Designing a minibinder for the FKBP domain of Dictyostelium FK506-binding protein 4

A lone tryptophan, set in a helix among aromatic and aliphatic neighbors, marks the binding pocket of this target, the FKBP-type prolyl isomerase domain of FK506-binding protein 4 from Dictyostelium discoideum.

Target sequence: GKKVGVKYIGKLTNGKTFDSSLRTPFTFRIGIREVIRGWDIGVASMKVGGKRRLTIPADLAYGRSGAPPSIPPNATLIFDVELVSCA

Starting minibinder, 94 residues: LPEYRIYIVEKPDGSRLYLVFNKKARRFYLYRENGSVPPGPYPSYGEVGTSPESLERYFASLGRDVRISEANEDLTLEELKNVDFKKLRVKKAD

Modelled complex:
Amino acid sequence: GKKVGVKYIGKLTNGKTFDSSLRTPFTFRIGIREVIRGWDIGVASMKVGGKRRLTIPADLAYGRSGAPPSIPPNATLIFDVELVSCA
Amino acid sequence: LPEYRIYIVEKPDGSRLYLVFNKKARRFYLYRENGSVPPGPYPSYGEVGTSPESLERYFASLGRDVRISEANEDLTLEELKNVDFKKLRVKKAD
């Protein structure tokens, strides 16, 4: 439930970037399903100042439907994340 | 049949995000104007519903002051793949 700020870049397994927020922290409340499940799991144990690479299978992201056109069906996602705030 | 309902989410500064409801999967996704896909926020269909008013209440519960309108058309998968979000118009009240 804590509010966290994260800088990140998200890529498909082919290296194509589908989203990023490298200058402005992306904020959300952790653990309440506000974001894809892989983020709730992968960010929960991070410490402020920490950096982590999250490899998220489709079942914990956008599933069989994907998010056209940027995220194809059944896509594994790779995020490099930096936790910059936790309140 | 068109399976994607599009909502235009207007922030107080006038900038826009696009909330997309996949009718078949019954899931919401958020797109930036340039088509990128942030990891959230995503309303839960079972808790929020699909009316603009209920979606505005959801965002307000997160402290986000937005106005939400339906776009004037639902999209097929092929149309979504090629969408220019900037060109979508708000559904007319008539």
């Amino acid at each position: 439930g804590k509010k966290v700020g994260v800088k990140y870049i998200g890529k498909l397994t082919n290296g194509k970037t589908f989203d990023s927020s490298l200058r402005t922290p992306f904020t959300f409340r952790i653990g309440i399903r506000e974001v894809i499940r892989g983020w709730d799991i992968g960010v929960a144990s991070m410490k402020v100042g920490g950096k982590r690479r999250l490899t998220i299978p489709a079942d914990l992201a956008y599933g069989r439907s994907g998010a056209p056109p940027s995220i194809p069906p059944n896509a594994t996602l790779i995020f490099d994340v930096e936790l910059v705030s936790c309140a | 049949l068109p399976e994607y309902r599009i909502y235009i989410v207007e922030k107080p500064d006038g900038s826009r995000l696009y909330l997309v409801f996949n009718k078949k999967a019954r899931r919401f996704y958020l797109y930036r104007e340039n088509g990128s896909v942030p990891p959230g926020p995503y309303p839960s269909y079972g808790e929020v519903g699909t009316s603009p008013e209920s979606l505005e209440r959801y965002f307000a519960s997160l402290g986000r002051d937005v106005r939400i309108s339906e776009a004037n058309e639902d999209l097929t998968l092929e149309e979504l793949k090629n969408v220019d979000f900037k060109k979508l118009r708000v559904k007319k009240a008539d």

All structures and binding effects described here are computed, not measured.

At the start, a binder loop places Pro39 against the target's Trp39, Tyr8, Phe26 and Val35. The binder's third strand lies along target Tyr62, Ala67 and Pro68, its second helix meets target Pro68 and Pro69, and its first helix reaches target Glu34. Each design makes mutations in the running best, which is initially this starting binder.

Design 1. Should I prioritize a binder with histidine in place of Pro41 and serine in place of Leu62? Prediction: No, deprioritize it; binding falls. Both original residues, one in a loop and one in the first helix, rest against target Glu34. His41 makes a backbone hydrogen bond to it instead, Ser62 hardly reaches it, and binder Arg27 lets go of target Ala61 and Tyr62. Lost packing may be the cause, but the mutations cannot be judged separately here.

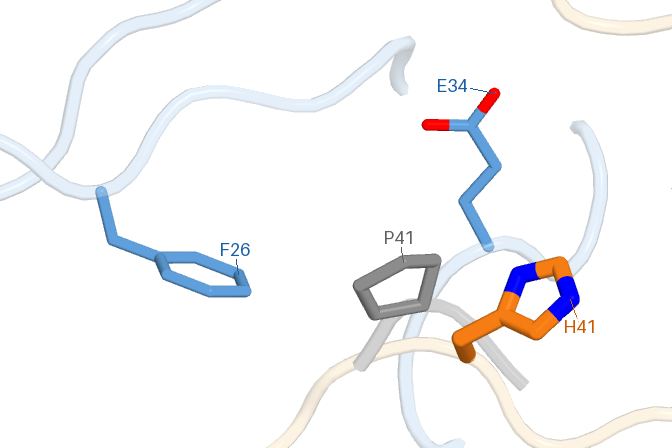
Histidine (orange) in place of Pro41 (gray), with target Phe26 and Glu34 in blue. Dashes in these pictures mark polar contacts in a single prediction; the discussion ignores those that don't recur across predictions.

Design 2. With glutamate in place of Pro41, would the complex be more or less stable? Prediction: Less stable. Like histidine, glutamate trades packing on target Glu34 for a backbone hydrogen bond, and binder Arg27 again loses target Tyr62. The shared pattern suggests that proline's rigid ring holds the loop in a shape that suits neighboring contacts.

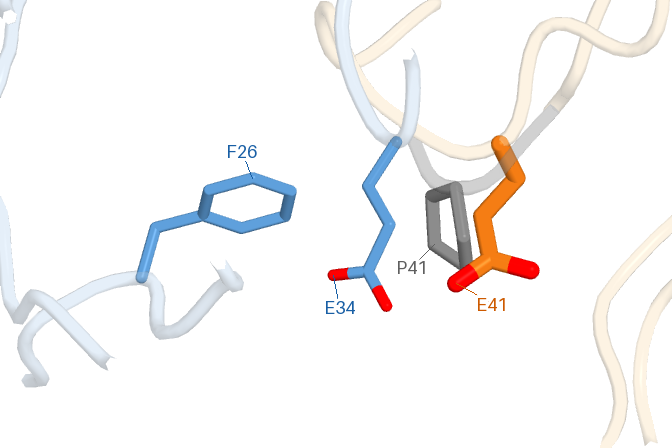
Glutamate in place of Pro41, beside target Phe26 and Glu34.

Design 3. If glutamate in place of Arg32 and glutamine in place of Pro39 were the only differences from the running best, would binding remain the same? Prediction: No, it would decrease sharply. Loop residue Arg32 hydrogen-bonds to target Tyr8 and forms a salt bridge with target Asp19, while binder Pro39 fills the pocket. The variant cannot be placed reliably on the target. Charge repulsion and a polar group in a nonpolar pocket are both plausible causes.

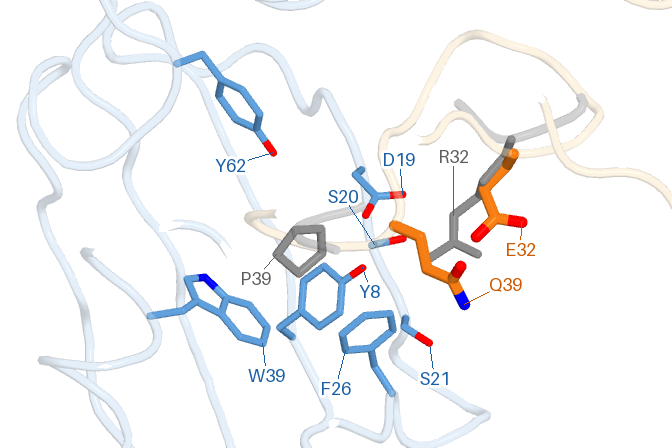
Glutamine in place of Pro39 and glutamate in place of Arg32, laid onto the earlier design's pose near target Tyr8, Asp19, Phe26 and Trp39.

Design 4. Should I prioritize methionine in place of Arg32? Prediction: No; binding falls steeply. Methionine is long and flexible but cannot reproduce arginine's polar bonds to target Tyr8 and Asp19, and again no dependable bound arrangement emerges. Since even a neutral replacement is so costly, those bonds probably anchor the loop.

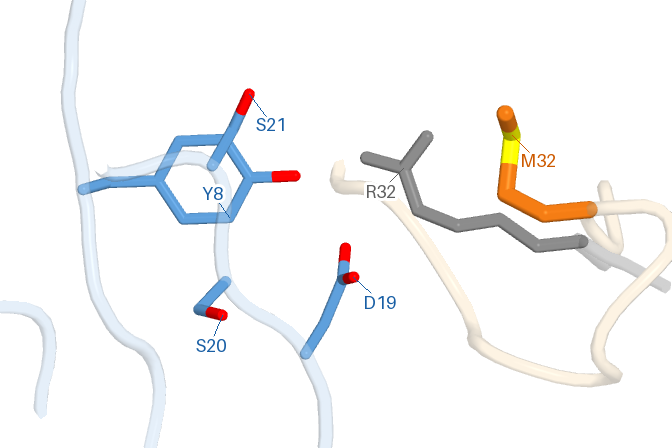
Methionine in place of Arg32, near target Tyr8, Asp19 and Ser20.

Design 5. If phenylalanine went into the binder in place of Tyr31, would the complex be more or less stable? Prediction: More stable, and this becomes the running best. In the third strand, Tyr31 lies against target Ala67 and Pro68 and hydrogen-bonds to the latter's backbone. Lacking the hydroxyl, Phe31 settles on target Pro69. Binder Tyr29 leaves target Ser65 to take over the backbone bond, and binder Tyr4 gains contact with target Pro68. The benefit may come from this rearrangement around the target's prolines.

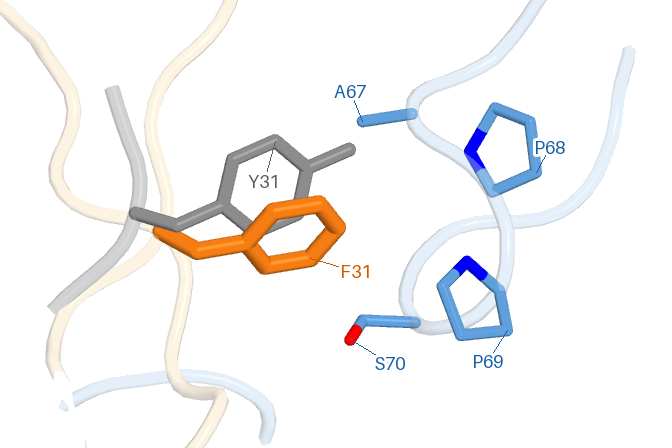
Phenylalanine in place of Tyr31, with target Ala67, Pro68 and Pro69.

Design 6. With alanine in place of Tyr29 and methionine in place of Leu80, would binding remain the same? Prediction: No, it would increase, and both mutations are carried forward. In the third strand, Ala29 gives up tyrosine's hydrogen bond and only grazes target Tyr62 and Ala67. In the second helix, Met80 touches target Pro68 as leucine does. Binder Phe31 gains target Ala67, and binder Val83 replaces Lys81 against target Pro69. Removing a bulky ring may let its neighbors fit better, though neither mutation is isolated here.

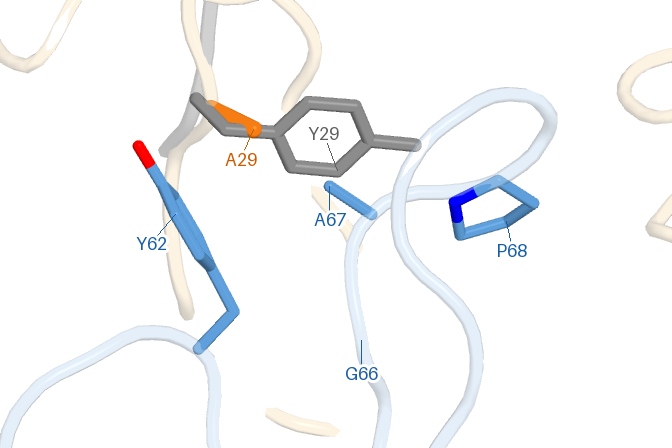
Alanine in place of Tyr29, near target Tyr62, Ala67 and Pro68.

Design 7. Is glutamine in place of Leu62 worth prioritizing? Prediction: No; binding falls. Either side chain reaches from the first helix to lie against target Glu34, so the contacts do not explain the drop. Together with the design containing serine here, it hints at a preference for a nonpolar residue.

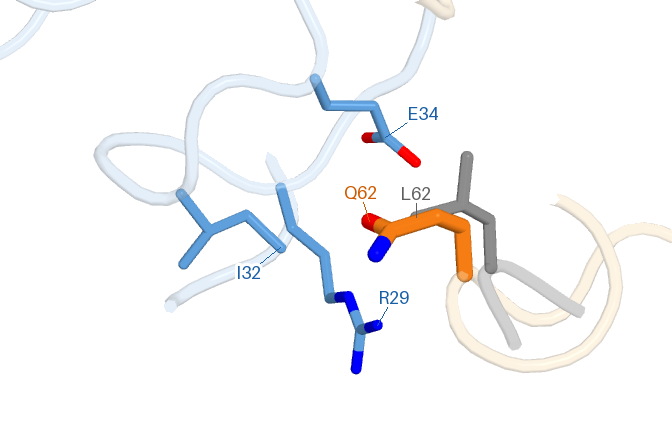
Glutamine in place of Leu62, with target Arg29, Ile32 and Glu34.

Design 8. Would isoleucine in place of Tyr42 make the complex more or less stable? Prediction: More stable, and the mutation joins the running best. This loop position keeps its backbone hydrogen bond with target Glu34 and its packing against target Tyr62, while losing a hydrogen bond to that tyrosine and contact with target Ile36. Those losses do not account for a gain; perhaps the compact, branched side chain suits the loop's shape better.

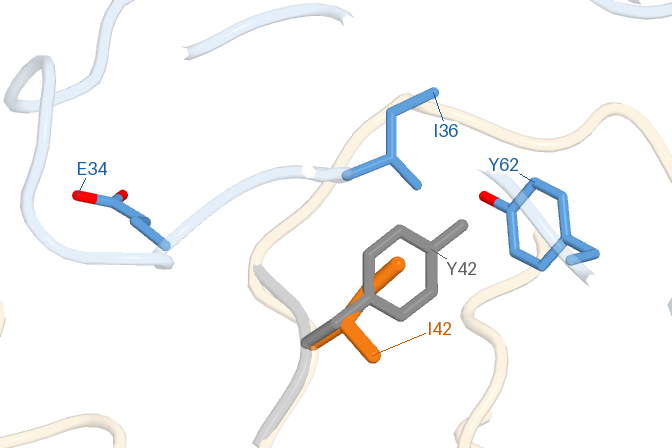
Isoleucine in place of Tyr42, beside target Glu34, Ile36 and Tyr62.

Design 9. If tyrosine in place of both Phe31 and Ile42 were the only change, would binding remain the same? Prediction: No, it would decrease. Tyr31 hydrogen-bonds to the backbone of target Ala67 and Pro68, and Tyr42 adds packing on target Val35 and Ile36, but binder positions 31 and 83 lose target Pro69. The result agrees with the earlier single mutations at these sites, and shows that added hydrogen bonds need not improve predicted binding.

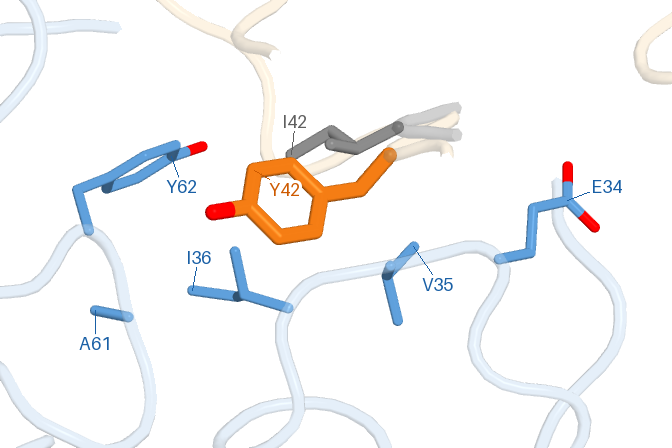
Tyrosine in place of Ile42, with target Glu34, Val35, Ile36 and Tyr62.

Design 10. Should I prioritize tyrosine in place of Phe31 together with glutamine in place of Glu47? Prediction: No particular reason; binding is about unchanged, and the running best stays. Tyr31 again exchanges contact with target Pro69 for a hydrogen bond to the target backbone, while loop residue 47 loses its salt bridge to target Arg33. Both effects may be small, or they may offset each other.

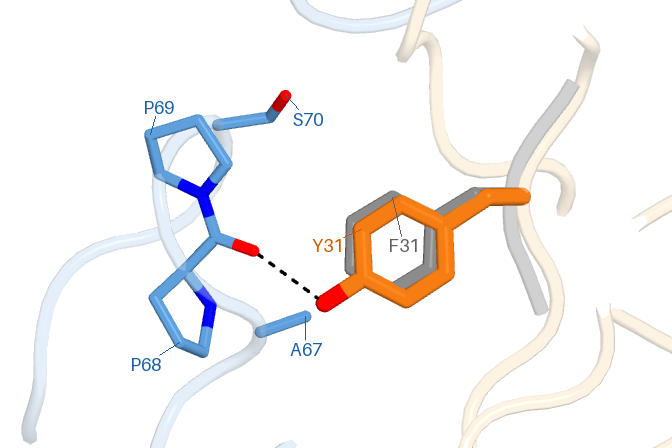
Tyrosine in place of Phe31, near target Ala67, Pro68 and Pro69.

Design 11. With alanine in place of Val37, would the complex be more or less stable? Prediction: About equally stable, so valine stays. Alanine loses touch with target Tyr62 but preserves this loop's backbone hydrogen bond with target Phe18 and its contact with target Ile71. Elsewhere, binder Phe85 meets target Pro69. Valine's extra bulk appears dispensable.

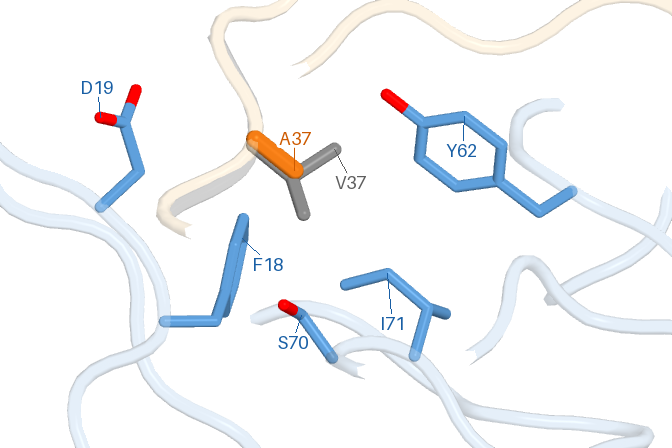
Alanine in place of Val37, with target Phe18, Tyr62 and Ile71.

Design 12. If tyrosine in place of Arg64 were the only difference, would binding remain the same? Prediction: Yes, roughly, and the mutation is not kept. From its loop, Arg64 forms a salt bridge with target Glu34 and hydrogen-bonds to the backbone of target Thr27. Tyrosine offers just a hydrogen bond to the glutamate, suggesting that a neutral donor can serve here.

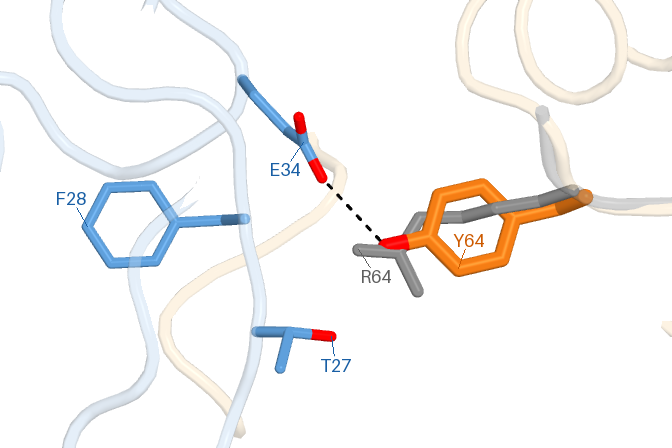
Tyrosine in place of Arg64, beside target Thr27, Phe28 and Glu34.

Design 13. Should I prioritize proline in place of Val37 when choosing which binders to make? Prediction: No, deprioritize it; binding falls greatly. Proline nestles against target Phe18 and Ile71, but the backbone hydrogen bond with Phe18 disappears. Proline has no amide hydrogen to donate and also restricts the backbone. Since alanine keeps the bond and is tolerated, the main chain probably matters most at this position.

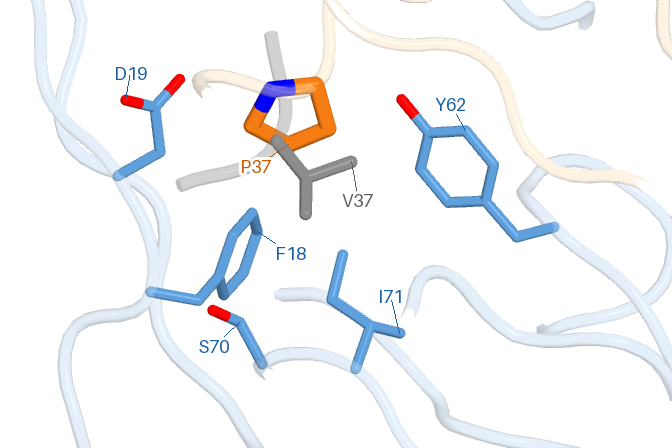
Proline in place of Val37, with target Phe18, Tyr62 and Ile71.

Design 14. Would phenylalanine in place of Tyr4 and lysine in place of Arg64 leave the complex more or less stable? Prediction: About equally stable; neither is carried forward. In the first strand, Phe4 maintains the contact with target Pro68, although binder Met80 loses its own. Lys64 retains the salt bridge to target Glu34 without the bond to target Thr27. Both conservative mutations seem to preserve the useful chemistry.

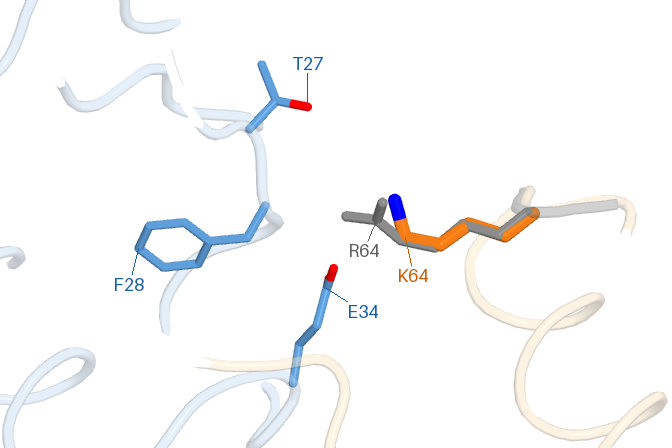
Lysine in place of Arg64, near target Thr27, Phe28 and Glu34.

Design 15. With leucine in place of Met80 as the sole difference, would binding remain the same? Prediction: Yes, approximately, so methionine stays. Either nonpolar side chain covers target Pro68 from the second helix, and binder Val83 loses target Pro69 at no evident cost. This points to Ala29 as the likelier source of the gain in design 6, though the surrounding binder has since changed.

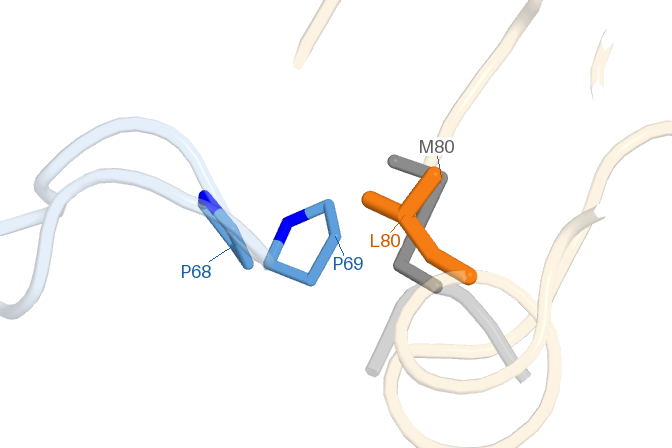
Leucine in place of Met80, beside target Pro68 and Pro69.

Design 16. Should I prioritize aspartate in place of Tyr58? Prediction: No; binding falls sharply. Tyr58, in the first helix, only brushes target Arg33 and Glu34, and aspartate makes no lasting target contact. Binder Glu47 loses its salt bridge to target Arg33, and binder Met80 loses target Pro68. So light a direct contact hardly explains the drop. The ring may support the binder's own fold, or the new charge may repel target Glu34.

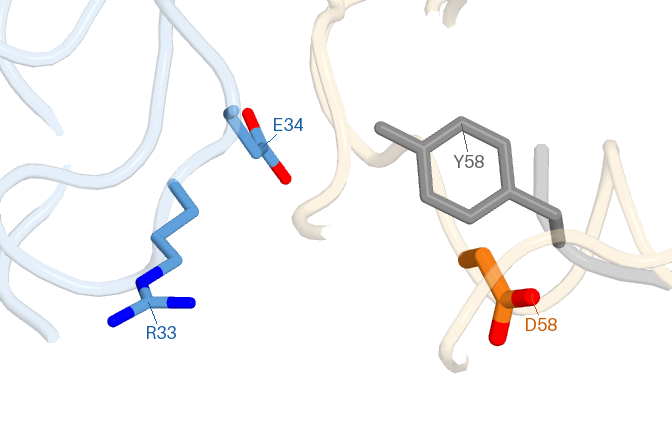
Aspartate in place of Tyr58, with target Arg33 and Glu34.

The best binder overall is design 8, which carries Ala29, Phe31, Ile42 and Met80. It is predicted to bind far better than the starting design, and its interface is modelled with confidence.

Final sequence: LPEYRIYIVEKPDGSRLYLVFNKKARRFALFRENGSVPPGPIPSYGEVGTSPESLERYFASLGRDVRISEANEDLTLEEMKNVDFKKLRVKKAD

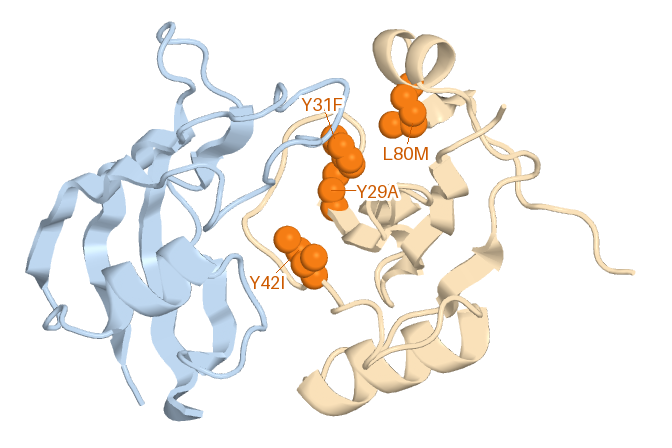
The whole final complex, with the target pale blue, the binder pale orange and the side chains that differ from the start as orange spheres.

For this target, the predictions favor a binder loop with arginine at 32 to engage target Tyr8 and Asp19, and a residue at 37, such as valine or alanine, whose backbone can bond with target Phe18. Binder Pro39 occupies the tryptophan pocket, although its contribution is never tested alone. Just beyond it, proline is preferred at 41 and isoleucine over tyrosine at 42.

Around target Ala67, Pro68 and Pro69, the predictions favor nonpolar packing from the binder: a small residue at 29, phenylalanine at 31, and methionine or leucine at 80. Near target Glu34, they favor keeping binder Leu62 and Tyr58, while position 64 accepts arginine, lysine or tyrosine. The mutations they disfavor are those that remove binder Arg32 or Pro41, put proline at 37, make position 62 polar, or bring aspartate to 58.